Designing a minibinder against a cytokinin phosphoribohydrolase

An isoleucine on an accessible β-strand, with glutamines nearby, marks the binding site considered here on the cytokinin riboside 5'-monophosphate phosphoribohydrolase of Ignavigranum ruoffiae. The binder is an 80-residue miniprotein. All the structures and effects described come from prediction rather than measurement, and real binding may differ.

The target sequence is: MNIAVYCGSKIGLNPKFSQAAKDLGSWLAQNKHTLIYGGASHGLMGLVADACLQAGGNVIGVATYEIHNMEHWHQGLNQLITVDTLSQRKGVMSEQADAYIALPGGPGTLEEIVEMISWARVQLHHKPCLILNIDHYYDALQKLLTSMVEQEFILASNLQLVHLVNTIADLDEYI

The starting binder is: RVVIQQNLAGVLFTFIIEDDPDDEDAVPTATAYDADGNEVPIGEQGLTFEETSRIGDRFTFLISYRGDSFEQRYLRERRR

Folding the sequences together gives this model.
């Protein structure tokens, strides 16, 4: 399968984040999945891509000319897709993928995974959306999703469109 | 449109897949360049570009060169 991974352009301070990125990259290669990611050579993005390539996996980067100049994109990728805008980058990543996984990251990571959950809710796609809740990083997001149901902004059945899991091994249940 | 750098059979190609500016219903087309920037015409030297599926504006193309290949998904953009 082609799997989009959304994650931070930095590594964070918790060493479990870096380890999860490496383990995910290895897991993707071992299961013969193709990694679709933002093309960066650094941060959690770089760690996932490096681990996937080191384990013999296939990696596709999706970059813009303006944000990921040629000096910052990963030089070892199997394929690089370049687009003009961030909106097009998200669209290409989502279209290329059969499933979506979020690792820890900032607002951009959140925007990316929540957009896929939102599109699943309105039936624009039927692809799995997963969040690796490493060391409780996404507990606040889970609480917010529950609050959305409690306030009747979404149906309780809509919570089944996203899967928060704690370990890389738990991905086997959904992908 | 997208610009794709991909190795096929030891050649680093640059592919440009784009919509027809004059016909929003046209099948997207590809142009290929070698590592030196020279155009490699589709249909020559074993280079092929073939639609393998379509659902609305969502295309899957198979790009092949001398026994090597990859599939490329493409979303045709509409002018509103």
């Amino acid at each position: 399968m082609n799997i989009a991974v959304y994650c931070g352009s930095k590594i964070g301070l918790n060493p479990k984040f870096s380890q999860a990125a490496k383990d995910l990259g290895s897991w993707l290669a071992q299961n013969k999945h193709t990694l679709i990611y933002g093309g960066a050579s650094h941060g959690l993005m770089g760690l996932v891509a490096d681990a996937c390539l080191q384990a013999g996996g296939n990696v596709i980067g999706v970059a813009t000319y303006e944000i990921h100049n040629m000096e910052h994109w990963h030089q070892g990728l199997n394929q690089l897709i370049t687009v003009d805008t961030l909106s097009q980058r998200k669209g290409v990543m989502s279209e290329q993928a059969d499933a979506y996984i979020a690792l820890p990251g900032g607002p951009g990571t959140l925007e990316e995974i929540v957009e896929m959950i939102s599109w699943a809710r309105v039936q624009l796609h039927h692809k799995p959306c997963l969040i690796l809740n490493i060391d409780h990083y996404y507990d606040a997001l889970q609480k917010l999703l529950t609050s959305m149901v409690e306030q009747e902004f979404i149906l309780a059945s809509n919570l089944q469109l996203v899967h928060l899991v704690n370990t890389i091994a738990d991905l086997d249940e959904y992908i | 449109r997208v610009v794709i750098q991909q190795n096929l059979a030891g050649v680093l190609f640059t592919f440009i897949i784009e919509d027809d500016p004059d016909d929003e219903d046209a099948v997207p087309t590809a142009t290929a360049y070698d590592a030196d920037g020279n155009e490699v015409p589709i249909g020559e030297q074993g280079l092929t570009f073939e639609e393998t599926s379509r659902i609305g504006d969502r295309f899957t193309f198979l790009i092949s060169y001398r026994g090597d290949s990859f599939e490329q998904r493409y979303l045709r953009e509409r002018r509103r």

The binder's first strand pairs with the target's strand, with backbone hydrogen bonds from binder V3 and Q5 to target T82 and L80. Between them lies the target's isoleucine, I81, touched by binder V2 and I4. Alongside, binder R58, Q72 and R73 reach a polar patch that includes target E95, Q96 and D98. Each mutant is made from, and compared with, the best design so far, called the reference.

What does E77Q do? Binder E77 sits in a loop and only grazes target Q88. The mutant scores about level with the reference and is not kept. The glutamine finds no lasting contact, which suggests that the charge at this peripheral position contributes little.

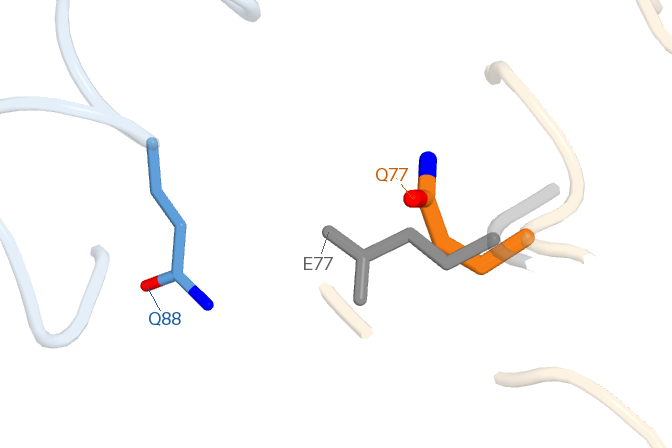
E77Q near target Q88, with the old side chain in gray, the new one in orange and target residues in blue. Each close-up shows one of several predicted models, with close polar atoms joined by dashes; only those that persist from model to model count as bonds in the text.

How do V3L and R73H fare together? Binder V3 pairs with the backbone of target T82. R73, on the binder's sixth strand, hydrogen-bonds to target E95 and Q96 and forms a salt bridge with D98, though it also lies near the like charge of K127. The mutant is a poorer predicted binder and cannot be placed reliably on the target. Histidine is shorter than arginine and mostly uncharged, while leucine suits a strand less well than valine, so either edit could be responsible.

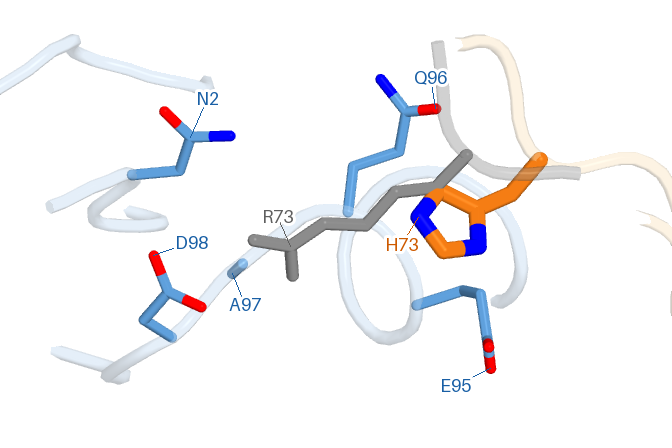
R73H with target N2, E95, Q96, A97 and D98.

What about V3P with Q6E? These edits replace the valine paired with target T82 and a glutamine that rests against target Q79 and hydrogen-bonds to it. The combination is strongly disfavored by the calculation, and its position on the target is uncertain. Proline has no backbone NH to donate and tends to disrupt strands, making it a natural suspect, but the new charge at position 6 may also matter.

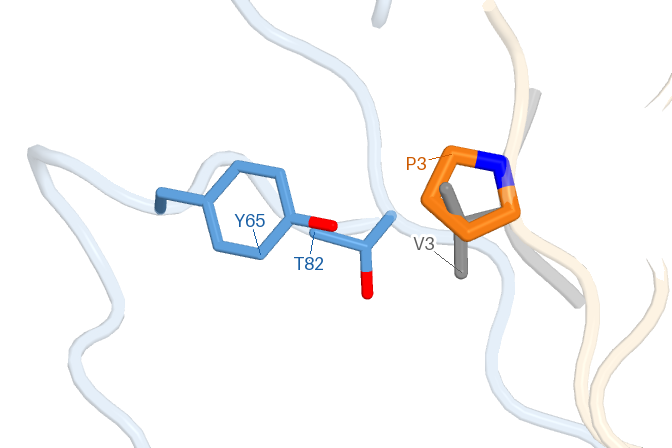
V3P, laid onto the earlier design's pose, with target Y65 and T82.

What happens with Q5Y and Q6M? Binder Q5 meets target L80 through its backbone, and Q6 meets target Q79 through its side chain. Predicted binding is essentially unchanged, so the reference stays. Y5 preserves the strand pairing and lies against target L80 and T82, M6 rests on Q79, and binder F70 comes into contact with target I60 and Q79. However, Q79 loses its hydrogen bonds from binder positions 6 and 72 and its contact with binder I4. The gains and losses may simply cancel.

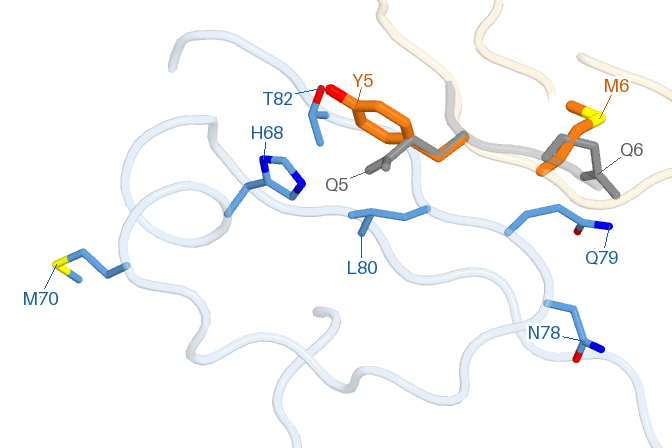
Q5Y and Q6M with target H68, M70, N78, Q79, L80 and T82.

And Q5M on its own? The binder's glutamine contributes backbone pairing with target L80, something methionine can in principle also do. The edit is predicted to weaken binding, and no dependable bound arrangement emerges. The contacts do not explain why, especially as the bulkier tyrosine is accommodated here in the company of Q6M.

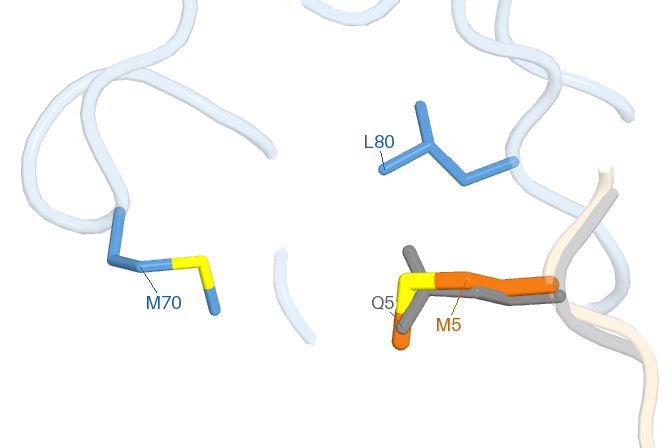
Q5M with target M70 and L80.

How does the binder respond to I4L and N7D? Its I4 lies against target Q79 and I81, while N7 just brushes target N78. This mutant is inferior by the score, with no trustworthy placement. Leucine may fit the strand less well than the β-branched isoleucine, or the added negative charge may be unwelcome; the pair cannot tell us which.

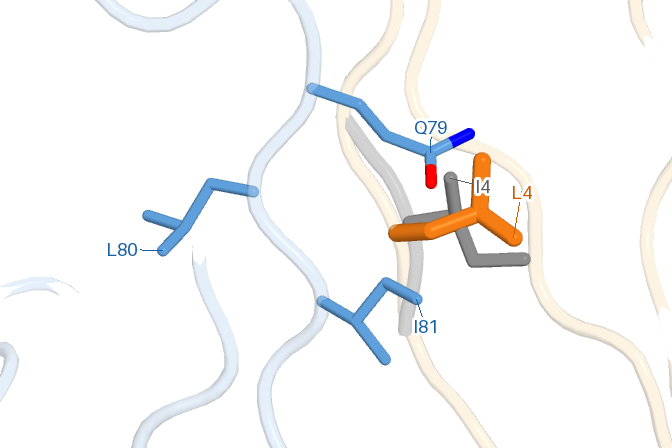
I4L with target Q79, L80 and I81.

What comes of combining Q6M with Y65H? Binder Q6 hydrogen-bonds to target Q79, and the binder's Y65, on its fifth strand, has no stable contact with the target. The mutant is predicted to bind far more tightly and becomes the reference, carrying both edits forward. M6 lies against Q79, while H65 stays out of the interface. Binder F70 settles onto target I60 and Q79, binder E71 gains a backbone hydrogen bond to target Q96, and binder Q72 gives up its bond to Q79.

It is tempting to credit methionine, but the same edit brings no net gain when paired with Q5Y. Tyrosine may have masked a benefit there, or H65 may help indirectly through the binder's fold. The improvement belongs to the pair.

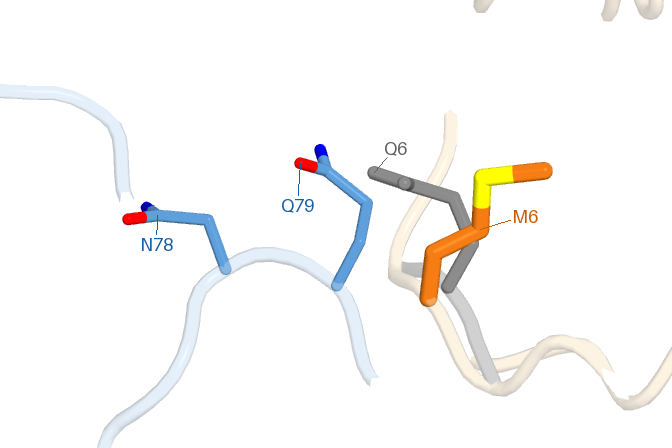
Q6M with target N78 and Q79.

Where do I4V and R73E lead? In the new reference, binder I4 touches target I81, and R73 bonds to the backbone of target E95, Q96 and A97 as well as pairing with D98. The result is a much poorer predicted binder with no well-defined pose. Glutamate would bring a negative charge toward E95 and D98, and valine offers I81 less surface. Both are plausible costs.

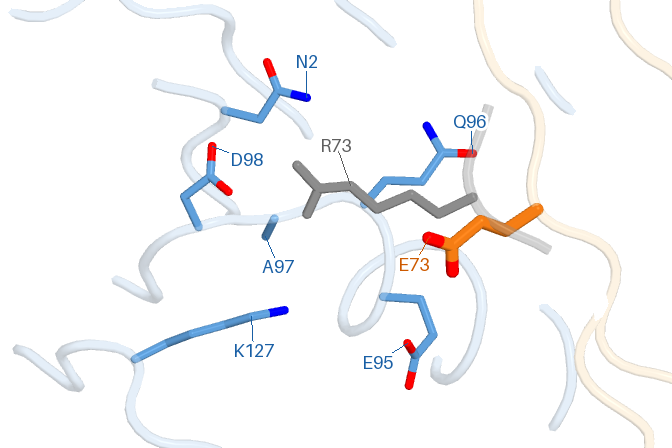
R73E with target N2, E95, Q96, A97, D98 and K127.

What is the effect of M6L? The binder's methionine rests on target Q79, and leucine is similarly hydrophobic and close in size. The edit is predicted to weaken binding sharply. L6 still touches Q79 and binder L75 gains contact with target E95, but binder V2 leaves target I81 and binder E77 loses a hydrogen bond it had formed with target Q88. Perhaps this spot needs a flexible, unbranched side chain, a description that also fits the original glutamine, although the contacts hardly account for so large a drop.

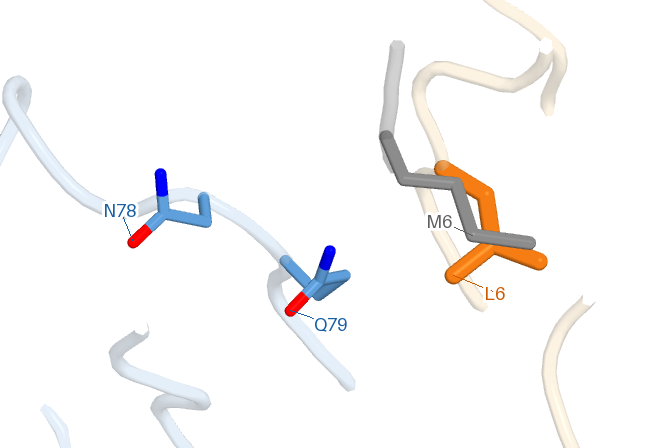
M6L with target N78 and Q79.

What does Q72F change? Binder Q72, on the sixth strand, hydrogen-bonds to target Q96. The mutant is superior by the score, and F72 is carried forward into a new reference. Its ring lies against target I81. Binder R1 gains a backbone hydrogen bond to target D84 and binder L75 meets target E95, while binder V2 leaves I81 and R73 loses its bonds to the backbone of target E95 and A97. Covering the hydrophobic isoleucine with a ring is probably worth more than the polar contacts surrendered, which water can also satisfy.

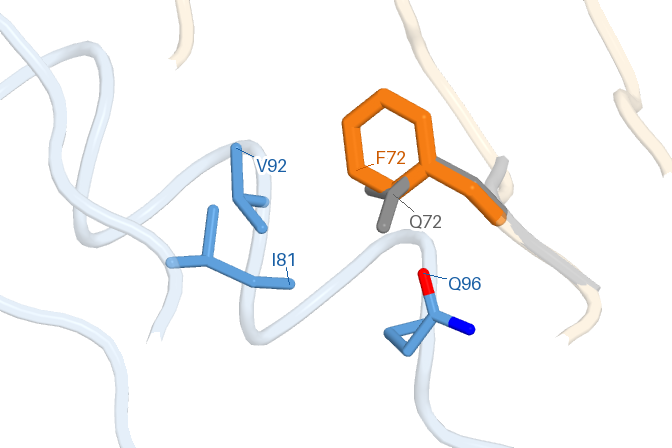
Q72F with target I81, V92 and Q96.

How does F70N compare? Binder F70, on the same strand, lies across target I60 and Q79. The edit is heavily disfavored by the calculation. Asparagine holds no lasting contact, and binder E71 loses its backbone bond to target Q96. New contacts of binder I4 with Q79 and F72 with Q96 do not make up the difference. A small polar side chain probably leaves I60 uncovered and this part of the strand less firmly seated.

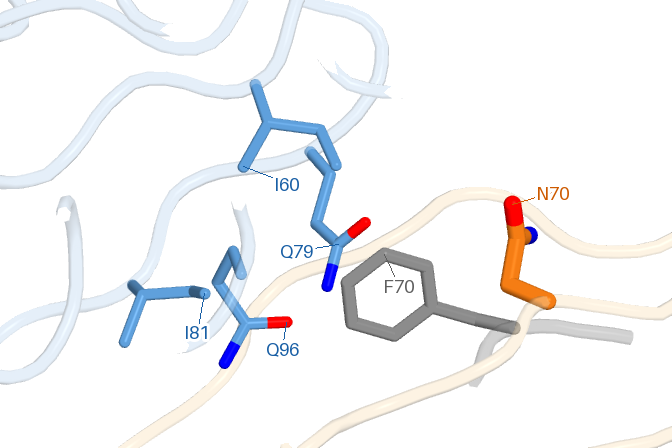
F70N with target I60, Q79, I81 and Q96.

What about I4F with R73V? Binder I4 sits against target I81, and R73 engages target E95, Q96 and D98. The mutant is predicted to bind much more weakly, and the calculation cannot settle on a placement. Valine can form no salt bridge, and a second ring near I81 might crowd binder F72, but the two effects cannot be separated.

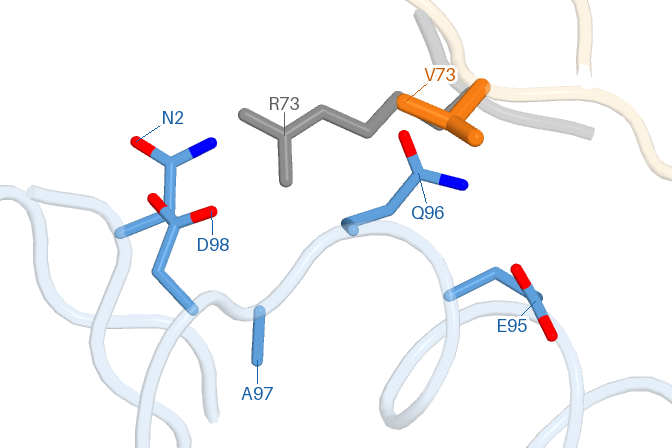
R73V with target N2, E95, Q96, A97 and D98.

What happens with E77S? In the current reference, this binder glutamate hydrogen-bonds to target S87. The score hardly moves, and the edit is not kept. Serine makes no persistent contact, so the bond appears dispensable, in keeping with the earlier result for glutamine.

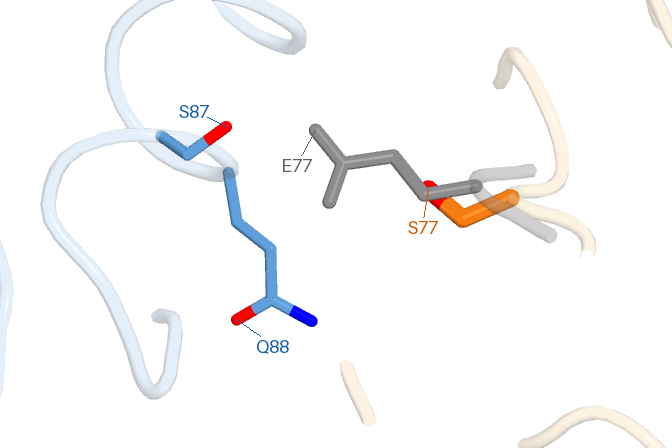
E77S with target S87 and Q88.

And R1P? The binder's first residue, just ahead of its first strand, makes a backbone hydrogen bond to target D84. Predicted binding stays about the same, and so does the reference. P1 only skims target Y65, T82, V83 and D84, while binder V3 gains contact with that tyrosine. Proline is probably tolerated here because it lies outside the paired strand.

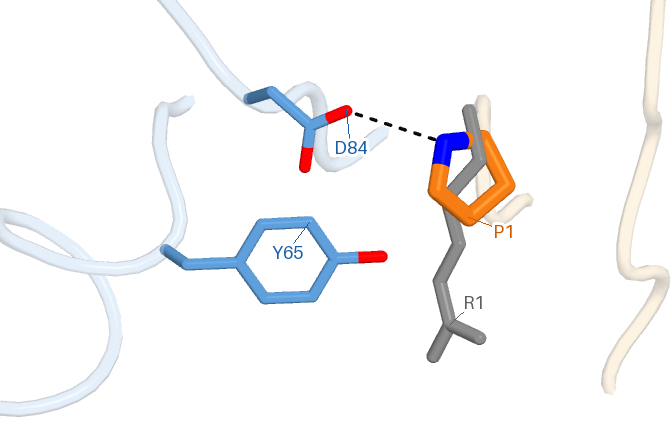
R1P with target Y65 and D84.

What do Q5I and R73T do together? Binder Q5 pairs with target L80, while R73 lies against target E95 and Q96 and bridges to D98. The mutant is far inferior by the score. I5 keeps the pairing and adds side-chain contact with L80, and binder F72 gains contact with Q96. T73 still touches E95 and keeps its backbone bond to Q96, but loses the salt bridge and the side-chain hydrogen bond. That loss is the likelier cause, though Q5I may contribute.

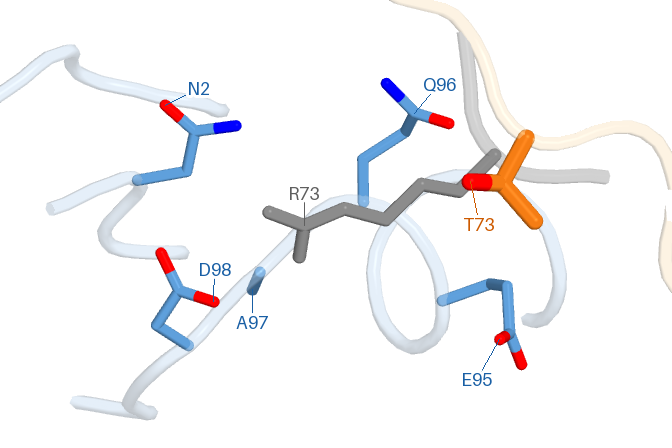
R73T with target N2, E95, Q96, A97 and D98.

The best design overall carries Q6M, Y65H and Q72F. It is a far better predicted binder than the start, and its interface is modelled with confidence.

Its sequence is: RVVIQMNLAGVLFTFIIEDDPDDEDAVPTATAYDADGNEVPIGEQGLTFEETSRIGDRFTFLISHRGDSFEFRYLRERRR

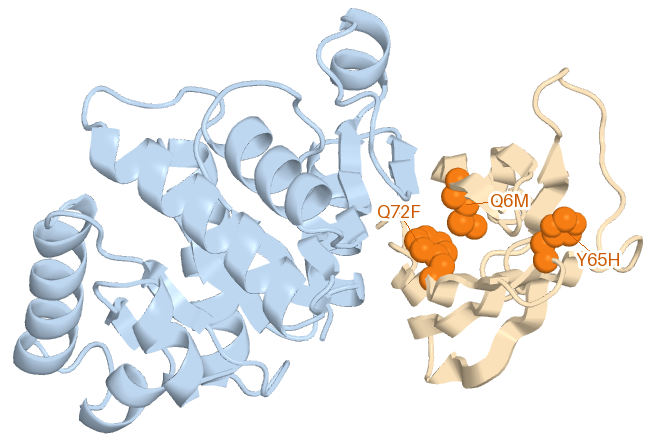
The final complex, with the target in pale blue, the binder in pale orange and the side chains that differ from the start as orange spheres.

For this target, the predictions favor a binder strand that pairs with target L80 and T82 through positions 3 and 5, with hydrophobic side chains covering the surface beside it. The clearest preferences are for phenylalanine at binder position 70, over target I60 and Q79, and at 72, over I81. Methionine at 6, against Q79, is strongly preferred to leucine, and its gain over glutamine comes together with binder H65. Binder positions 1 and 77 look forgiving.

The predictions also favor keeping binder V3, I4 and R73, whose long, positive side chain suits the acidic patch of target E95 and D98. Every mutant altering one of these is disfavored, though each carries a second edit. Binder R58 also pairs with E95 but is untested. The choices to avoid are a small polar residue at 70, leucine at 6, methionine at 5 and, more tentatively, proline within the paired strand or a short or acidic residue at 73.